Student: The target is a host attachment protein from Bacteroidota, possibly just one domain of it. Its sequence is MRKRVGIWLDFNEANIIELGAGGKKDVKITTVPSGIEHYHPKGGARSKTPYGPMDQMSEKTYLERRKAQEKAYFKKLMEAVKDADDLFIFGPAEAREGLEKAIRANNNFRPRLWGSERVDYITQNQKVAKVRDFFSERNIF

The starting design, an 89-residue minibinder, is MVDFKKLGEKIKEYLEKKEGVEKIKIIVNEFLLYVAVKLSKDKNEEEVEEFAQELIEKFLKDYDVKVWYYYDKEKGSYVLEFFIFEKDN

This is the structural model for those sequences.
């Protein structure tokens, strides 16, 4: 039986949605935080902590760390779904495209990437429905 | 803009005339062209790899391609799968 997984992601978190064999409610959802620090260029009254790590960094240092954090995030997601047979990814353009690029650059990544769709913020139920609908239309031999 | 529908039709026409091809499945969407080929029972693993290389050389040199093959024990033959994407700029 093929293991079919969808990933909705942005740069804050990803929802890994694994479809089960037991009908519409047989779904496993795992949330993976990105671990990405967000730059706060001004610390005014809106800031929770004016002395946070990002408030103390130069823009250049932040951008270098951000790139490394994004790479680590995509690597963590690929490891989390490495046993899937079929994969669908969706979400806001930048995070989704980054994961897509990381997957396509890795010739040892076993899951077959069937789709990559731009989808802005939607509910968890809509994410599950999107994954279910995507795979319900795929007939392979 | 790549027209995966036209590419898929060209590959299908070629494969329909190819010796050792039992079944062809093609899926096209905006993201990829998928081609699956069920080979005849007399094909071994080396011949499957040669078949894949020939198809890539003939049609897919300008694309980003991922290839899998596996032996289908129920049917007694190999299945060869191509996932074809536009190259990144």
């Amino acid at each position: 039986m093929r293991k079919r997984v969808g990933i909705w992601l942005d740069f804050n978190e990803a929802n890994i949605i694994e479809l089960g064999a037991g009908g519409k409610k047989d779904v496993k959802i795992t949330t993976v935080p990105s671990g990405i620090e967000h730059y706060h260029p001004k610390g005014g009254a809106r800031s929770k902590t004016p002395y946070g790590p990002m408030d103390q960094m130069s823009e250049k240092t932040y951008l270098e760390r951000r790139k490394a954090q994004e790479k680590a995030y995509f690597k963590k997601l690929m490891e989390a779904v490495k046993d899937a047979d079929d994969l669908f990814i969706f979400g806001p353009a930048e995070a989704r495209e980054g994961l897509e690029k990381a997957i396509r650059a890795n010739n040892n990544f076993r899951p077959r990437l069937w789709g990559s769709e731009r989808v802005d913020y939607i509910t968890q139920n809509q994410k599950v429905a999107k994954v279910r609908d995507f795979f319900s239309e795929r007939n392979i031999f | 803009m790549v027209d995966f529908k036209k590419l898929g039709e060209k590959i299908k026409e070629y494969l329909e005339k190819k010796e050792g091809v039992e079944k062809i499945k093609i899926i096209v969407n905006e993201f990829l062209l998928y081609v699956a080929v069920k080979l005849s029972k007399d094909k071994n693993e080396e011949e499957v790899e040669e078949f894949a290389q020939e198809l890539i050389e003939k049609f897919l040199k300008d694309y980003d391609v991922k290839v899998w093959y596996y032996y289908d024990k129920e049917k007694g033959s190999y299945v060869l799968e191509f996932f074809i994407f536009e190259k990144d700029n």

Where do they meet?

Tutor: The binder's strands and loops cover the target's stretch from E100 to S116 and its tail, ending at F141. Every structure and outcome here is a model's prediction, not a measurement.

Student: What about K to L at position 25, F to T at position 31 and F to Q at position 85? They touch, respectively, the target's F141, its patch of E100 and L113 through S116, and its R104.

Tutor: Predicted binding is greatly reduced, with no reliable placement. Losing both aromatic rings may strip away nonpolar packing.

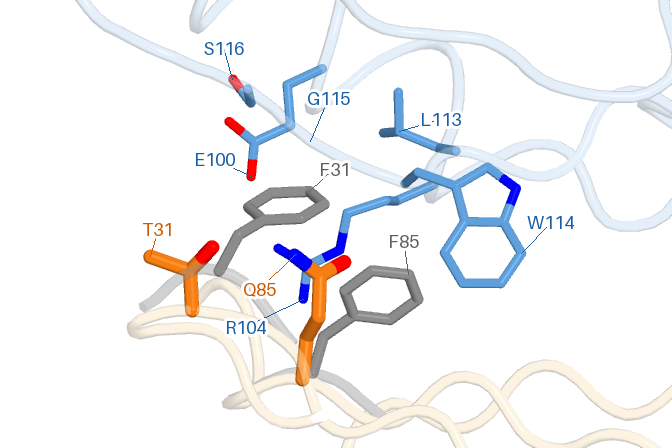
Substitutions F31T and F85Q, overlaid on the parent's pose near target R104 and W114, with old side chains gray, new ones orange and target residues blue. Throughout, dashed lines are the polar contacts of just the one model drawn; the text follows the consensus of the predictions, so the two can differ.

Student: Next come N to W at position 29, V to I at position 79 and E to Q at position 81. N29 grazes target W114 and R138, V79 meets F141, and E81 salt-bridges R112.

Tutor: This mutant is far inferior by the score and docks uncertainly. Tryptophan's bulk or the lost charge could be responsible.

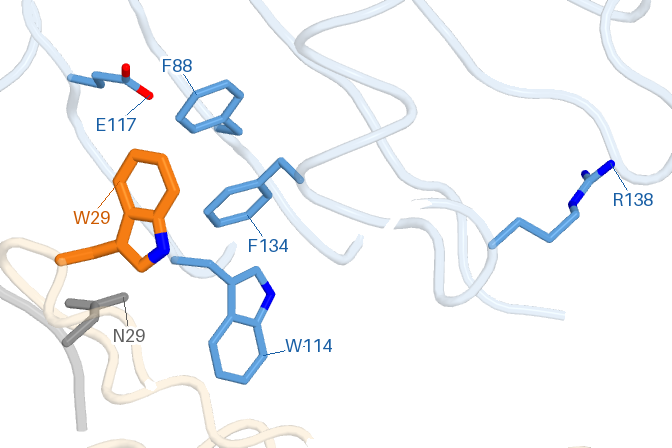
N29W near target W114 and R138.

Student: And K to R at position 25, K to Y at position 66 and F to I at position 85? K25 meets target F141, K66 hydrogen-bonds to N107 and R104's backbone, and F85 lies against R104.

Tutor: The predicted effect is strongly negative, leaving no trustworthy arrangement. Tyrosine may be unable to mimic lysine's flexible reach.

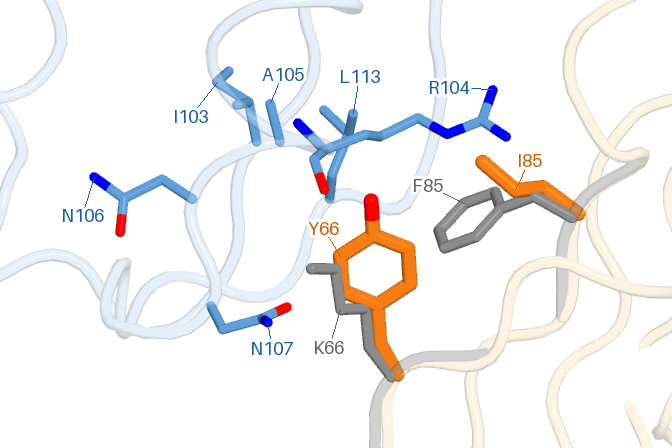
K66Y and F85I, overlaid on the parent's pose near target R104 and N107.

Student: Consider K to V at position 25, D to E at position 64 and F to I at position 83. The originals touch target F141, salt-bridge R104, and cover R112 and W114, respectively.

Tutor: They are predicted to weaken binding sharply. No convincing complex emerges, so the cause is unclear.

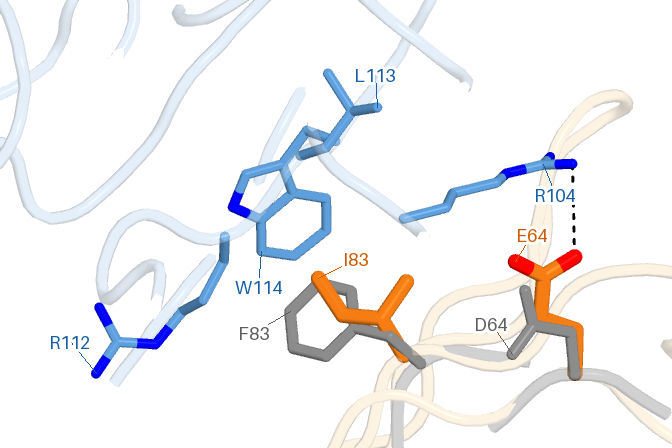
F83I and D64E near target R104, R112 and W114.

Student: How about F to T at position 31, K to Q at position 66 and E to Y at position 86? F31 covers the target's L113 patch, while K66 and E86's backbone bond to R104.

Tutor: Predicted binding is reduced. Y86 keeps the backbone bond, but T31 and Q66 make no lasting contact, perhaps being too short.

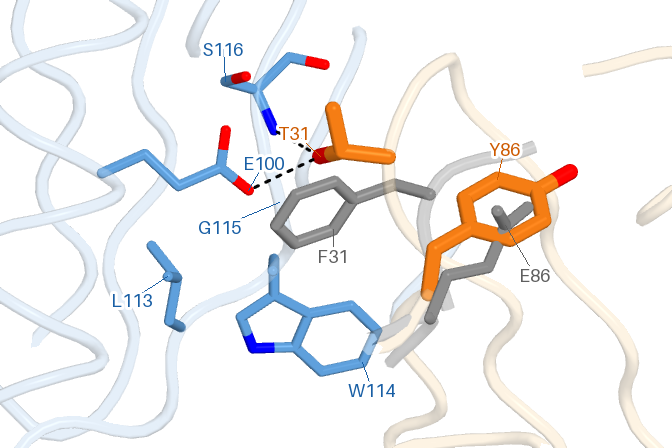
F31T and E86Y, with target E100 and L113 through S116.

Student: Take F to I at position 83, E to Q at position 86 and D to N at position 88. F83 covers target R112 and W114, E86's backbone bonds to R104, and D88 salt-bridges it.

Tutor: The mutant is much inferior by the score. The backbone bond survives, but I83 misses target W114 and N88 only brushes K101 and R104. Either loss could matter.

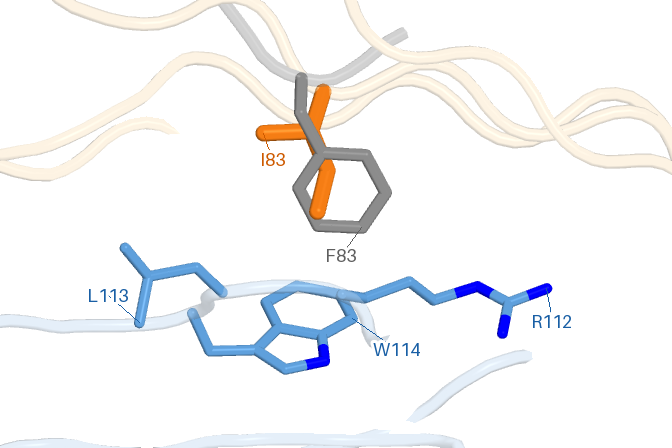
F83I beside target R112, L113 and W114.

Student: What of F to L at position 31, V to I at position 79 and D to L at position 88? These meet the target's L113 patch, F141 and R104, respectively.

Tutor: Together they are predicted to boost binding, and this becomes the parent. L31 keeps the patch except W114, I79 keeps F141, and L88 trades the salt bridge for packing on R104. The binder's N29 gains a bond to target W114's backbone, and its F83 reaches L113. Nonpolar fit may improve, though no substitution can be credited alone.

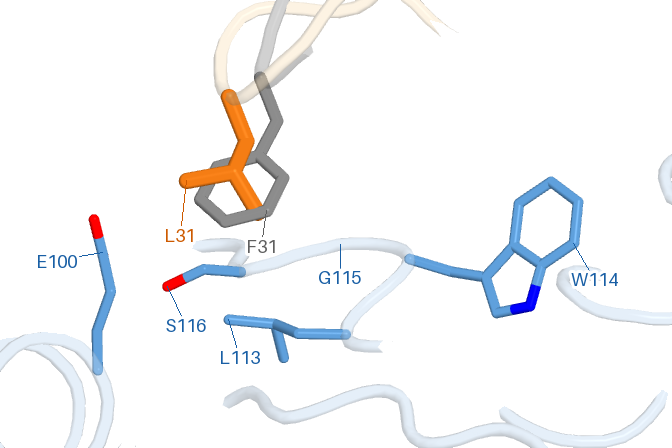
F31L against target E100 and L113 through S116.

Student: And K to Y at position 66 alone? In this parent, the lysine bonds to target N107.

Tutor: It is predicted to diminish binding greatly. Y66 merely grazes target R104, and the binder's W68 loses its bond to R110's backbone. A rigid ring probably fits poorly here.

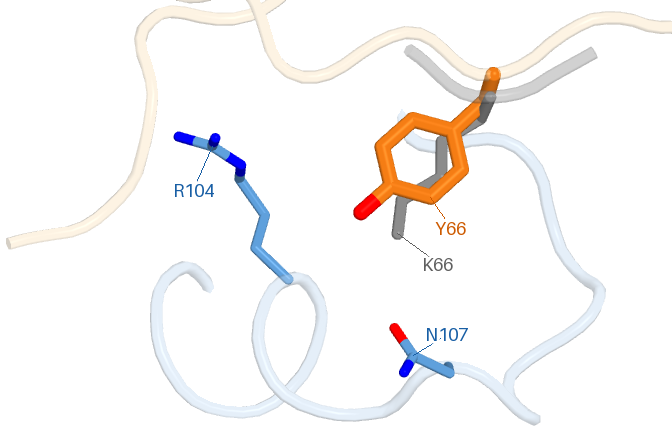
K66Y near target R104 and N107.

Student: Now L to P at position 32, E to Q at position 81 and F to L at position 83? L32 touches target W114, E81 salt-bridges R2 and R112, and F83 spans R112 through W114.

Tutor: The predicted effect is negative. P32 keeps target W114, but Q81 swaps its salt bridges for contact with I140, and L83 loses L113. The missing charge and ring plausibly outweigh new contacts elsewhere.

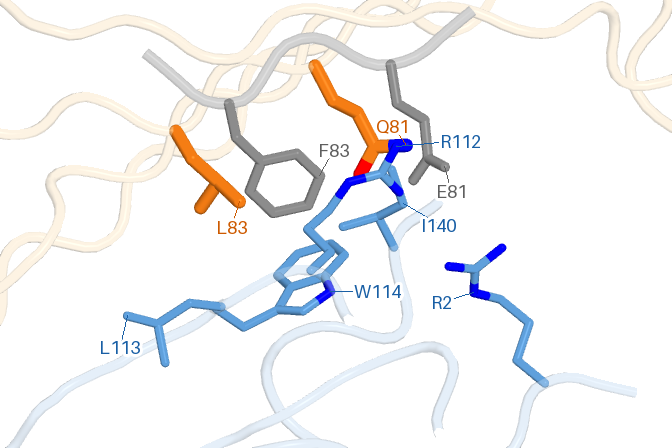
F83L and E81Q among target R2, R112, W114 and I140.

Student: What about D to Q at position 64, which salt-bridges target R104?

Tutor: Predicted binding is improved, making this the parent. Q64 hydrogen-bonds to both the side chain and backbone of target R104, while the binder's K66 shifts from N107 to I103's backbone. The longer amide, both donor and acceptor, seems to suit better than a short acid.

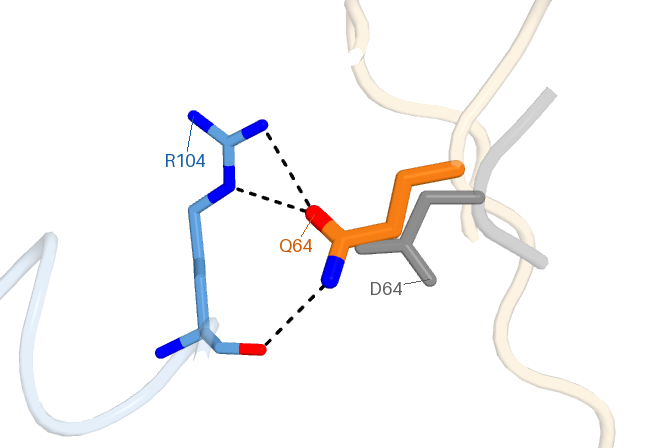
D64Q beside target R104.

Student: And L to N at position 88, which rests on target R104 and A105?

Tutor: That is inferior by the score. N88 scarcely reaches target R104, suggesting that leucine's nonpolar contact with the arginine's stem and the alanine is useful.

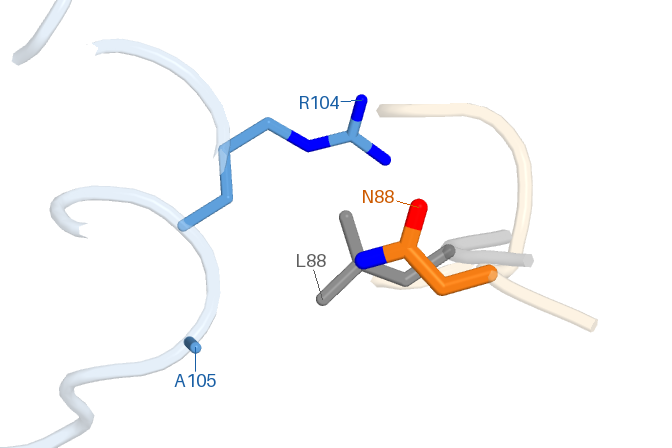
L88N near target R104 and A105.

Student: Consider K to V at position 25, A to V at position 36 and V to Y at position 37. The first two contact target F141, and V37 grazes it.

Tutor: Predicted binding is sharply reduced. V36 still touches target F141, but V25 and Y37 have no stable contact, and the binder's K23 and K75 lose that ring. Its cradle is probably distorted.

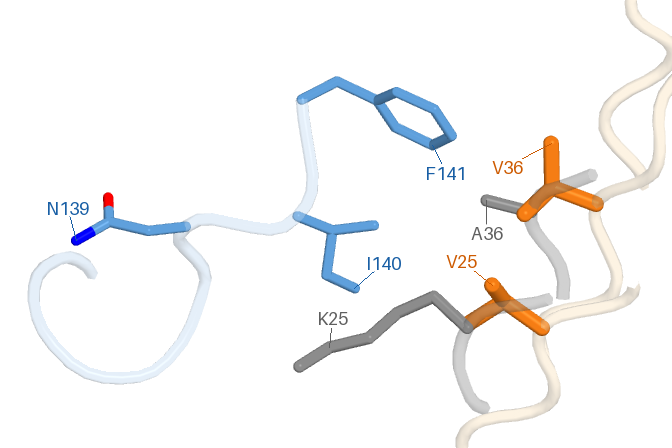
K25V and A36V near target I140 and F141.

Student: How about N to D at position 29, K to R at position 66 and W to Y at position 68? They bond to the target's backbone: N29 at W114, K66 at I103 and R104, and W68 at R110, also touching R112.

Tutor: The set is predicted to strengthen binding and becomes the parent. D29 instead salt-bridges target R138, R66 adds N106's backbone, and Y68 adds P111's. Charge pairing and extra hydrogen bonds may both contribute.

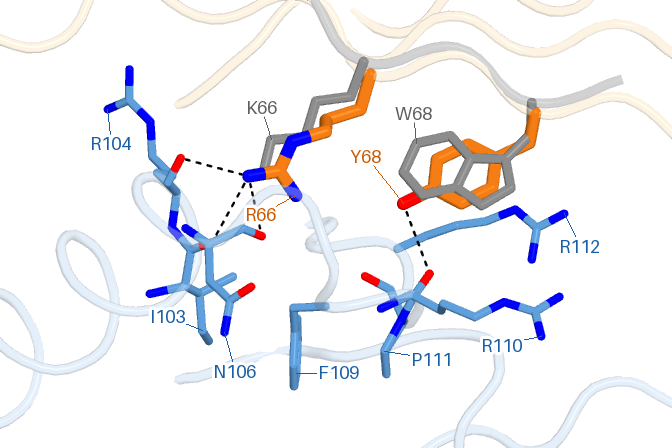
K66R and W68Y along target I103, R104, N106, R110 and P111.

Student: Then R to V at position 66, Y to I at position 68 and F to M at position 85? R66 and Y68 make those backbone bonds, and F85 covers target R104 and L113.

Tutor: The predicted effect is heavily negative, with no dependable docking. Valine and isoleucine side chains cannot hydrogen-bond, a likely cause.

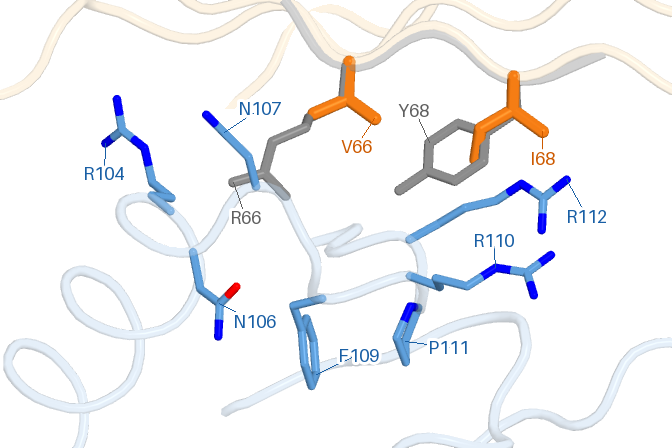
R66V and Y68I, overlaid on the parent's pose near target R104, R110 and P111.

Student: What of A to M at position 36, R to H at position 66 and L to Y at position 88? They meet target F141, the backbone around R104, and R104 with A105, respectively.

Tutor: The mutant is far inferior by the score, its placement uncertain. Histidine may lack reach, or the larger residues may crowd the interface.

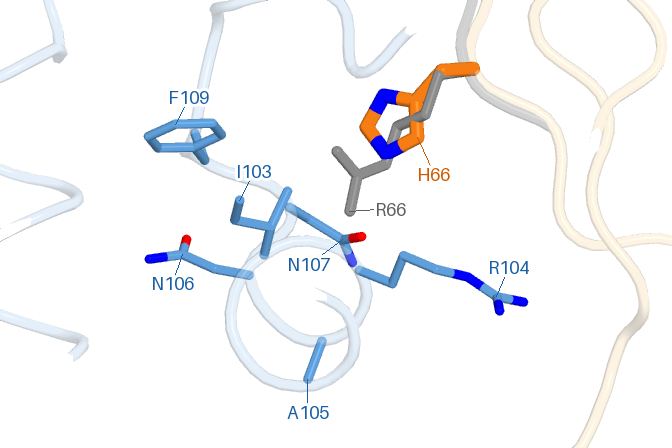
R66H, overlaid on the parent's pose near target I103, R104 and N106.

Student: And L to D at position 31, Y to F at position 34 and Y to T at position 68? L31 covers the target's L113 patch, Y34 touches W114 and I140, and Y68 bonds to R110 and P111.

Tutor: They are predicted to diminish binding drastically, and no credible complex forms. Aspartate near target E100 could be repelled, and threonine is probably too short.

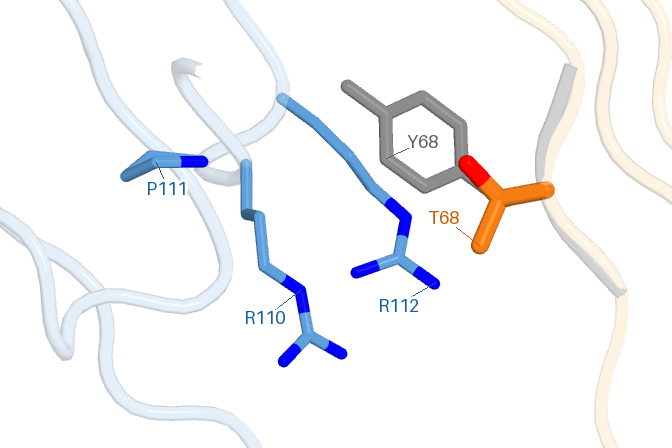
Y68T, overlaid on the parent's pose near target R110, P111 and R112.

Student: How about Y to S at position 68, I to M at position 79 and L to Q at position 88? The originals contact target R110 through R112, F141, and R104 with A105, respectively.

Tutor: Predicted binding is much reduced, without a reliable pose. Serine keeps a hydroxyl but presumably lacks tyrosine's reach, and glutamine gives up nonpolar surface.

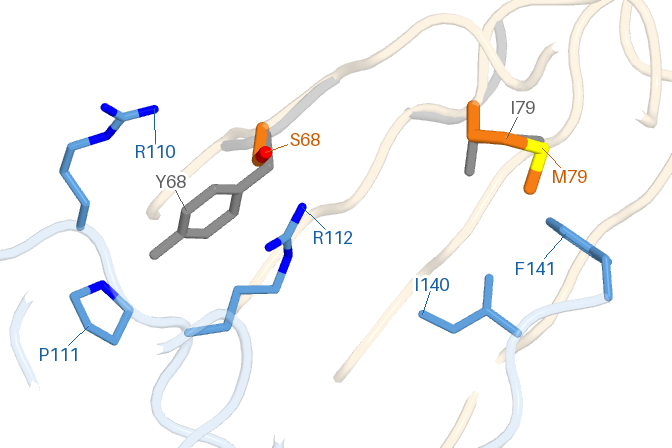
Y68S and I79M, overlaid on the parent's pose near target R110, P111 and F141.

Student: Which design is best overall?

Tutor: The one carrying D29, L31, Q64, R66, Y68, I79 and L88. It is far superior to the start by the score, with a confidently predicted interface. Its sequence is MVDFKKLGEKIKEYLEKKEGVEKIKIIVDELLLYVAVKLSKDKNEEEVEEFAQELIEKFLKDYQVRVYYYYDKEKGSYILEFFIFEKLN

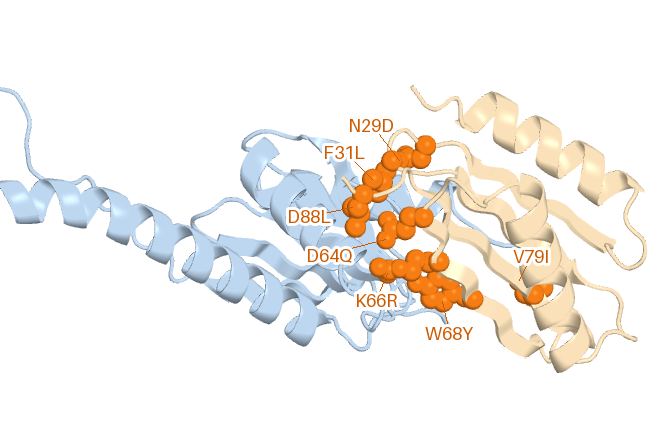
The final complex, with the target pale blue, the binder pale orange and side chains differing from the start as orange spheres.

Student: So what does this target want?

Tutor: The predictions favor glutamine at binder position 64, arginine at 66 and tyrosine at 68, hydrogen-bonding to the target's backbone between I103 and P111. They favor acids at 29 and 81, facing target R138, R2 and R112, leucines at 31 and 88, and phenylalanines at 83 and 85 over R104 and R112 through W114. The binder's K23, K25, A36 and I79 help cradle target F141.

They disfavor tyrosine at 66 and asparagine at 88, each tested alone. Less certainly, since these changes came in groups, avoid polar residues at 31, losing the rings at 68, 83 or 85, neutralizing 81, and reshaping the cradle at 25 and 36.